# Recognizing a mixed surface on a DUF4440 domain

Burying a nonpolar side chain is usually favorable, whereas burying a polar one is costly unless a partner replaces its lost water. The site considered here, on a DUF4440 domain-containing protein from Burkholderiales, presents both kinds together: methionines, isoleucines and aromatic rings lie among acidic side chains and glycine-bearing loops. The binder that must accommodate them is a nanobody. All structures and outcomes here come from computational prediction, not measurement, and real binding may differ.

Target sequence: MNLNLNLNQAIEKLQTLCRQGDAAVLHREMFCADCSINGEGTPVITVGGDLLPMLTDMLKITPHLSIRSVRTVAINEGAAITWLEWTSPPAGGAGDQIAMRSLTAWRKEQDGWRIAADMYGFGPFAGN

Starting nanobody: QVQLVESGGGSVQAGGSLRLSCAASGNISSIKIVGWFRQAPGKEREGVAALNTRYLATYYADSVKGRFTVSLDNAKNTVYLQMNSLKPEDTALYYCAASGRNRFNLKPNPEQYDYWGQGTQVTVSA

Predicted structure:
Amino acid sequence: MNLNLNLNQAIEKLQTLCRQGDAAVLHREMFCADCSINGEGTPVITVGGDLLPMLTDMLKITPHLSIRSVRTVAINEGAAITWLEWTSPPAGGAGDQIAMRSLTAWRKEQDGWRIAADMYGFGPFAGN
Amino acid sequence: QVQLVESGGGSVQAGGSLRLSCAASGNISSIKIVGWFRQAPGKEREGVAALNTRYLATYYADSVKGRFTVSLDNAKNTVYLQMNSLKPEDTALYYCAASGRNRFNLKPNPEQYDYWGQGTQVTVSA
């Protein structure tokens, strides 16, 4: 299959909304209503509206979040997976640079791509 | 393994200030989160503040926000809790605790902490 998907606009929108710092807007615009996420340090899968506190916590400490796709895997015209690296300087200007790596599943909805599922850990991909 | 030792507790009148210290020793490089908890007689242990030692992000419970400040001295491997404008309801045994697991959510939950100090008493008289 020669499926050539370009998620760059969706990733740029995600990055922009993260930098704007409004977790409710970020959640509404970039996450599927049934989105599920698990992250390092948290033993549970968080779903749907319960993501809002999680996103709020993330945005609080990542004021200048940059997101790049290390690899994009097209599944079909309406579904893709991205391996993302997320980085930010710390909120107070002191402390270590924040780095996360994720496997992010995307679904195309009527008005654009949204995140359907995500699993993340702290630290960059190896070799960086 | 990590050892935590609190100090700085004592008695003070309402409106006063105290600074608690939490000195860490042992495998301190494994510590990602330090939290402050308190327990008053007949009540459950509650989280009052937390610090992510890598990103220096902080959390404060609503009951202490604006009055308490948590900070880190890396050179001394010590986390401080500065307590200002103290009230009688702040009277409690205060514990520091540490977690080796990094996370965004700093709201303290005792079950998420691996190491605990012995506690230091804070008494605030009216």

Numbering is sequential along each chain and follows no antibody scheme. The nanobody meets the target through its CDR2 and CDR3 loops, and each design is made from the best design so far.

## The helix and the neighboring strands

The first design is p.Leu56Phe + p.Phe104Tyr. In CDR2, Leu56 rests on target loop residues Ala94 and Gly95. In CDR3, Phe104 lies among the target's helical Asp57, Met58 and Ile61, together with Met100, Tyr120 and Phe122. Predicted affinity decreases sharply, and no reliable pose emerges. The added hydroxyl may be costly in these largely nonpolar surroundings, although the larger residue at position 56 could also be responsible.

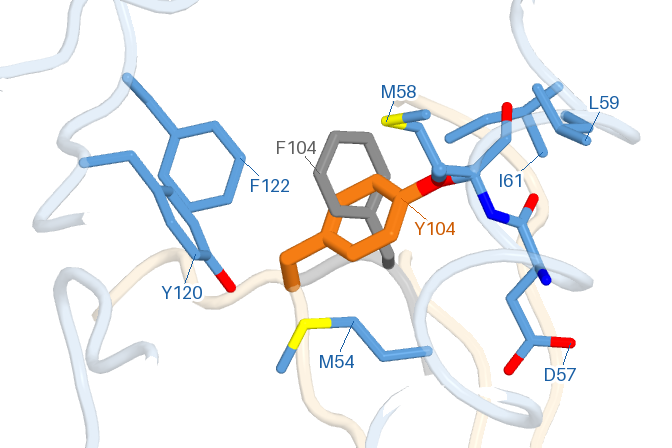
Binder p.Phe104Tyr, with the old side chain gray and the new one orange, beside target Met54, Asp57, Met58, Leu59, Ile61, Tyr120 and Phe122 in blue. The close-ups each come from a single predicted structure, whose polar contacts are dashed; the description keeps to bonds found in a majority of the models.

In p.Thr58Ser + p.Phe104Tyr, the same ring substitution accompanies a change at CDR2 Thr58, which has no consistent target contact. Computed binding again goes far down from the start, with no dependable placement. Tyr104 is common to both designs and is the likelier cause, though it is never tested alone.

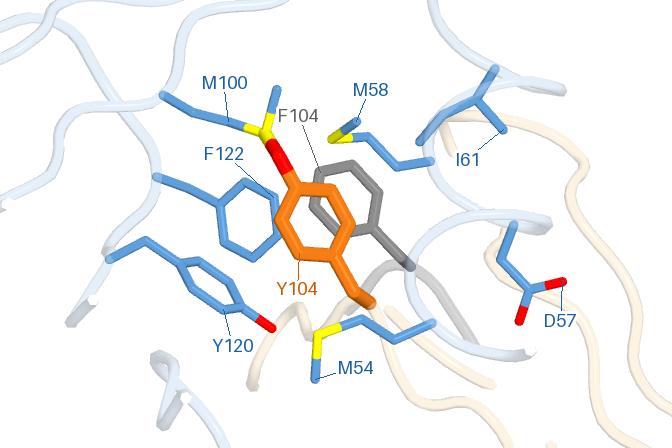
Binder p.Phe104Tyr among target Met54, Asp57, Met58, Ile61, Met100, Tyr120 and Phe122.

The design p.Tyr55Leu + p.Arg103Leu replaces a CDR2 ring lying against target Ile98 and Phe122, and a CDR3 arginine grazing target Glu40, Gly41 and Phe122. It greatly underperforms the start in silico, and its pose is uncertain. Leucine may cover the strands less well than a flat ring, or position 103 may need polarity.

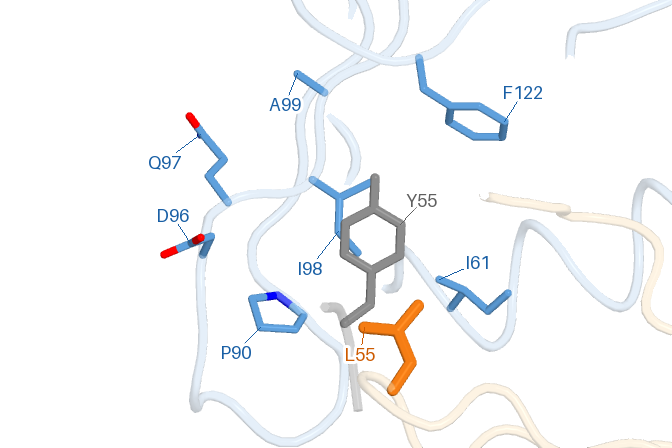
Binder p.Tyr55Leu with target residues including Asp96, Gln97, Ile98 and Phe122.

Next, p.Ala57Met + p.Asn102Glu alters CDR2 Ala57, which touches target Ile61, and CDR3 Asn102, which touches target Phe122. Predicted binding is much weaker, and the model settles on no clear complex. Methionine may be too long for the space, or glutamate may be repelled by the target's nearby Glu40.

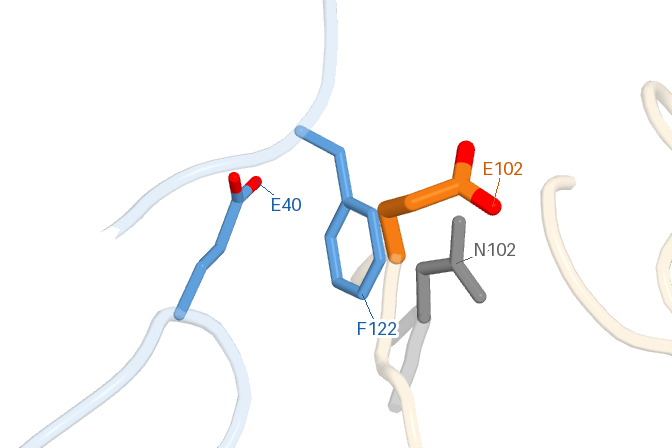
Binder p.Asn102Glu beside target Glu40 and Phe122.

## The margins and the acidic loops

The substitution p.Asn109Ile changes a CDR3 residue with no persistent target contact. Predicted affinity is essentially unchanged. Isoleucine finds no steady partner either, and the starting nanobody remains the best design so far.

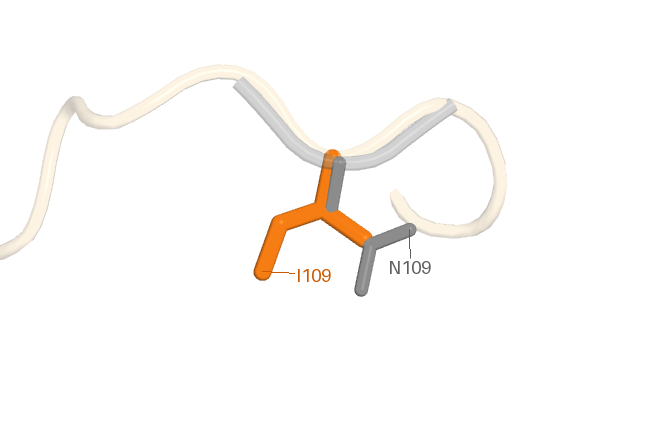
Binder p.Asn109Ile, with no target residue near enough to draw.

With p.Arg103Ile, the arginine that brushes target Glu40, Gly41 and Phe122 is replaced on its own. This design is far less likely to bind, by the model, and has no trustworthy pose. A light contact can therefore mark a sensitive position. A branched hydrocarbon may suit the target's polar loop poorly, or it may reshape CDR3.

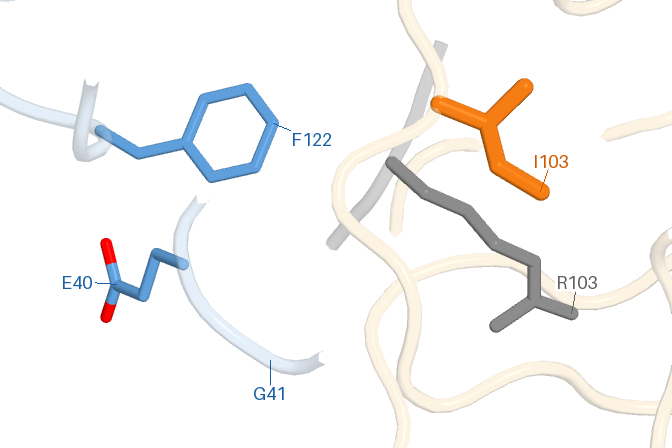
Binder p.Arg103Ile near target Glu40, Gly41 and Phe122.

The design p.Arg54Glu reverses the charge of a CDR2 residue whose main chain hydrogen-bonds to that of target Asp96. Computed binding goes down steeply, leaving the arrangement unresolved. Glutamate could in principle make the same backbone bond, so repulsion from the Asp96 carboxylate is a plausible cause.

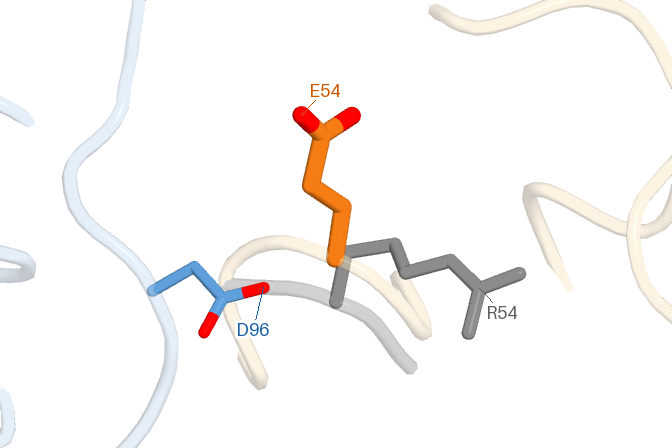
Binder p.Arg54Glu opposite target Asp96.

## Along the helix face

In p.Phe104Ile + p.Asn105His, CDR3 exchanges both the ring seated between the target's helix and strands and an asparagine that only skims target Asp57. Predicted affinity increases, making this the best design so far.

Ile104 lies against target Met58, Ile61 and Phe122, while His105 reaches target Pro53 and Met54 and hydrogen-bonds to Asp57. The backbone of binder Leu106 also bonds to that aspartate. In CDR2, Arg54 gains a salt bridge to target Asp96, which Tyr55 now touches too. Position 104 evidently need not be aromatic. The pair may seat both loops more favorably, but neither substitution can be credited alone.

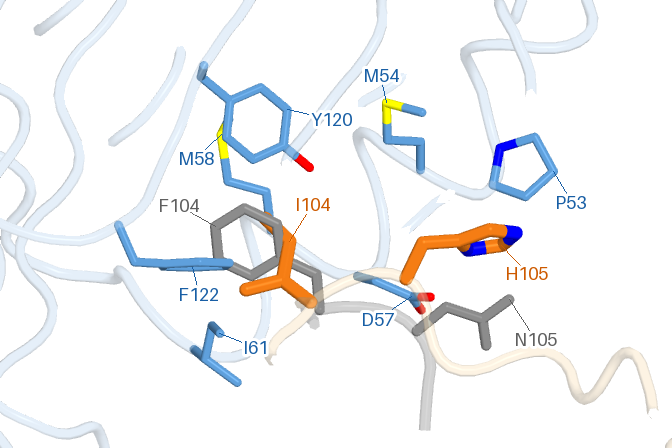
Binder p.Phe104Ile + p.Asn105His with target Pro53, Met54, Asp57, Met58, Ile61, Tyr120 and Phe122.

On this background, p.Ala57Val + p.Asn109Ile enlarges the alanine touching target Ile61 and revisits the noncontacting position 109. The design outperforms its parent in silico, and both substitutions are carried forward. Val57 contacts target Ile61 and Pro90, and binder Leu106 trades its backbone bond to target Asp57 for contact with Ile61. Ile109 still has no steady partner and made little difference earlier, so the gain probably comes from valine filling a small nonpolar space.

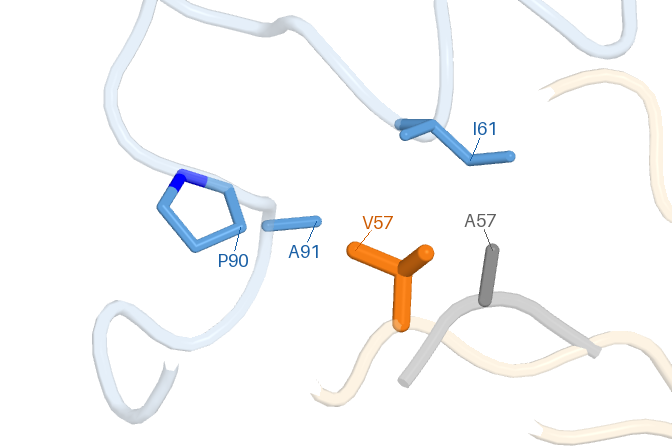
Binder p.Ala57Val near target Ile61, Pro90 and Ala91.

## The Gly41 loop and its surroundings

The design p.Asn102Tyr + p.Arg103Gly changes adjacent CDR3 residues that rest on target Phe122 and Gly41, respectively. Predicted binding is far weaker than for the best design so far, and no convincing pose appears. Tyrosine may crowd Phe122, or glycine may leave CDR3 too flexible.

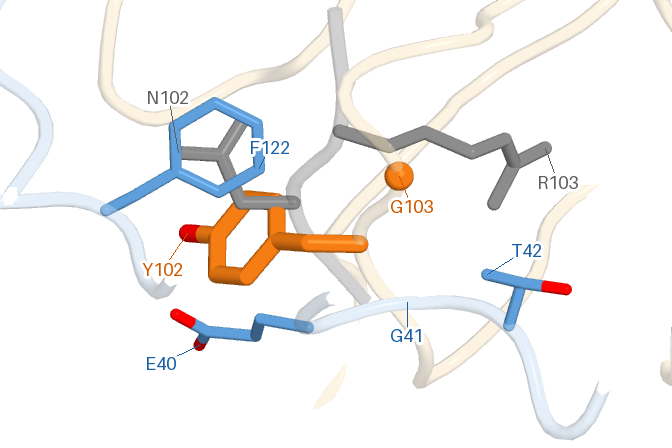
Binder p.Asn102Tyr + p.Arg103Gly with target Glu40, Gly41, Thr42 and Phe122.

In p.Arg101Met, the residue replaced is a CDR3 arginine in faint contact with target Gly41. Computed binding goes up, and the substitution is kept. Met101 settles against Gly41, although contacts of binder Ile104 with target Met100 and of binder Leu106 with target Ile61 lapse. Glycine leaves its backbone accessible, and a flexible, uncharged side chain may cover it at a lower desolvation cost than arginine.

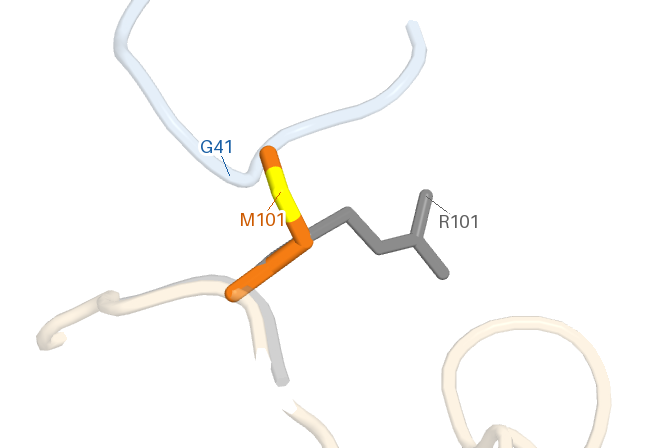
Binder p.Arg101Met beside target Gly41.

Next comes p.Tyr55Asp + p.Arg103Lys. Binder Tyr55 by now spans target Asp96, Gln97, Ile98 and Phe122, while Arg103 leans on target Gly41. Predicted affinity decreases greatly, and the complex cannot be placed with confidence. Aspartate removes a broad ring and brings negative charge toward Asp96, a likely penalty. Lysine may contribute, since it preserves arginine's charge but not its hydrogen-bonding geometry.

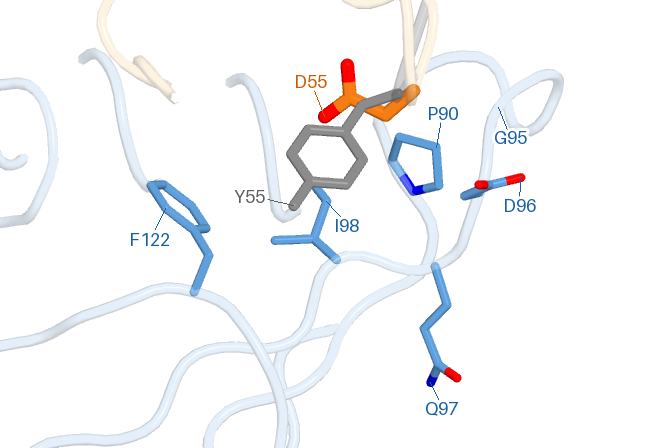
Binder p.Tyr55Asp, laid onto the earlier design's pose, with target Pro90, Gly95, Asp96, Gln97, Ile98 and Phe122.

The design p.Arg103Asn + p.His105Leu replaces the same arginine and a histidine that, at this stage, touches target Met54 and Met58 and hydrogen-bonds to Tyr120. By the model it is more likely to bind, and it becomes the best design so far.

Asn103 rests on target Gly41 and hydrogen-bonds to its backbone and to Thr42. Leu105 lies along target Met54, Asp57 and Met58, while binder Val57 loses touch with target Pro90. A short amide appears to match the polar loop, and leucine the methionines, though their contributions cannot be separated.

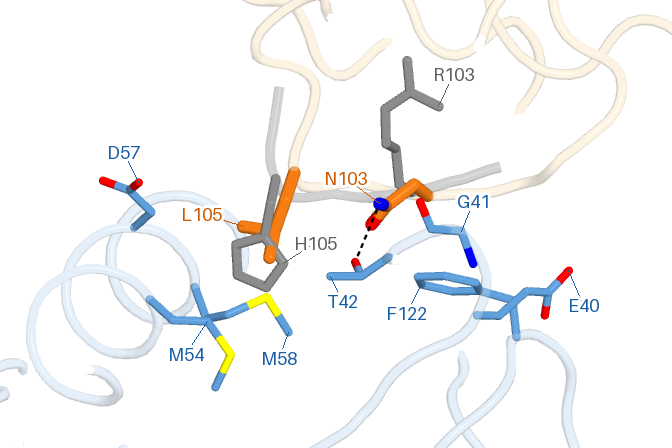
Binder p.Arg103Asn + p.His105Leu with target Glu40, Gly41, Thr42, Met54, Asp57, Met58 and Phe122.

## The helical methionines and flanking loops

With p.Leu56Gln + p.Leu105Asn, amides replace the leucine on target Ala94 and Gly95 and the leucine on target Met54, Asp57 and Met58. Predicted binding is weaker. Gln56 keeps the same partners, but Asn105 only brushes target Asp57, Met58 and Ile61. Lost nonpolar coverage of the methionines is the likelier explanation, consistent with the faint contact asparagine makes here in the starting nanobody.

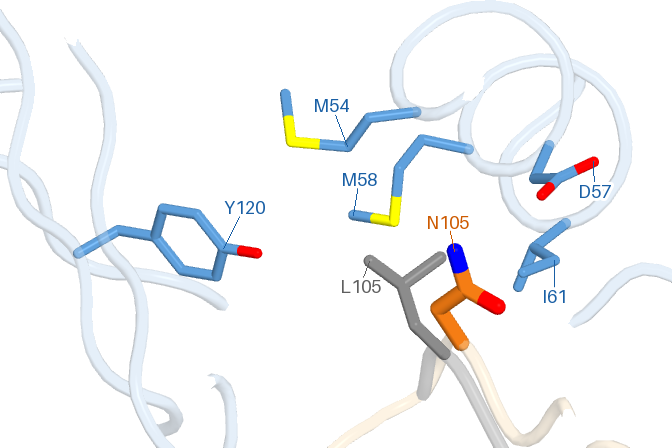
Binder p.Leu105Asn with target Met54, Asp57, Met58, Ile61 and Tyr120.

The design p.Tyr55Ser + p.Asn103Leu exchanges the ring covering target Asp96 through Ile98 and Phe122, and the amide bonded to target Gly41 and Thr42. It underperforms the best design so far in silico by a wide margin, with no reliable pose. Serine cannot match the ring's surface and leucine's side chain cannot hydrogen-bond, so either loss could account for this.

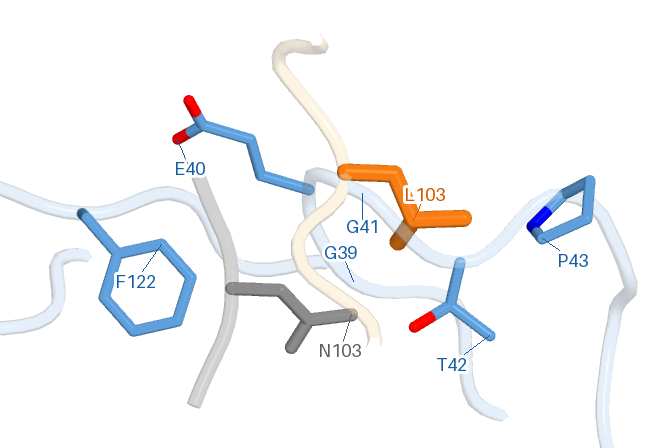
Binder p.Asn103Leu, laid onto the earlier design's pose, with target Gly39 through Pro43 and Phe122.

In p.Arg54Asn + p.Asn103Met, the old arginine holds target Asp96 through a salt bridge and a backbone bond, and the old asparagine bonds to target Gly41 and Thr42. Computed binding goes down sharply. Asn54 retains only the backbone bond, and Met103 touches Gly41 without hydrogen bonding. The missing polar interactions probably explain the drop, though the share of each is unknown.

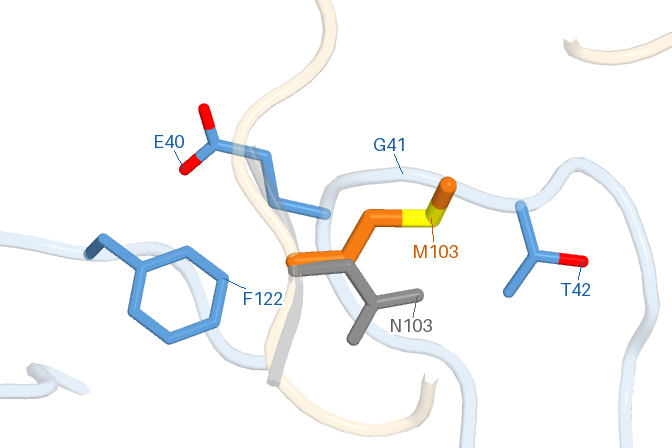
Binder p.Asn103Met near target Glu40, Gly41, Thr42 and Phe122.

## The interface as a whole

The best design overall carries p.Ala57Val + p.Arg101Met + p.Arg103Asn + p.Phe104Ile + p.Asn105Leu + p.Asn109Ile. Its predicted binding is much stronger than that of the start, and its interface is modelled with moderate confidence.

Final nanobody: QVQLVESGGGSVQAGGSLRLSCAASGNISSIKIVGWFRQAPGKEREGVAALNTRYLVTYYADSVKGRFTVSLDNAKNTVYLQMNSLKPEDTALYYCAASGMNNILLKPIPEQYDYWGQGTQVTVSA

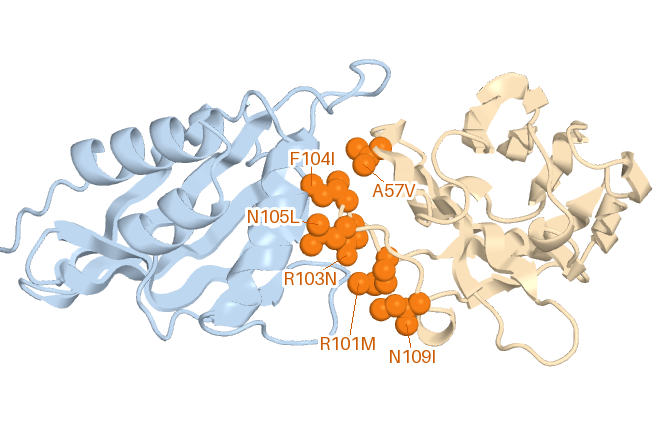
The whole final complex, with the target pale blue, the binder pale orange and the side chains that differ from the start as orange spheres.

The predictions favor a nonpolar center with specific polar partners on either side. At the center, they favor aliphatic binder residues: Ile104 against target Met58, Ile61, Ile98 and Phe122, Leu105 over the helical methionines, and Val57 on target Ile61.

On one flank, they favor keeping binder Arg54 paired with target Asp96, the Tyr55 ring across target Ile98 and Phe122, and Leu56 on target Ala94 and Gly95. On the other, they favor uncharged Met101 over target Gly41 and a short amide at binder position 103 bonding to Gly41 and Thr42, with binder Asn102 retained against target Phe122.

The clearest substitutions to avoid in the binder, each tested alone, are glutamate at 54 and isoleucine at 103. Paired substitutions add less certain warnings against other nonpolar residues at 103, tyrosine at 104, loss of the ring at 55, bulky or acidic residues at 102, and a short polar side chain at 105.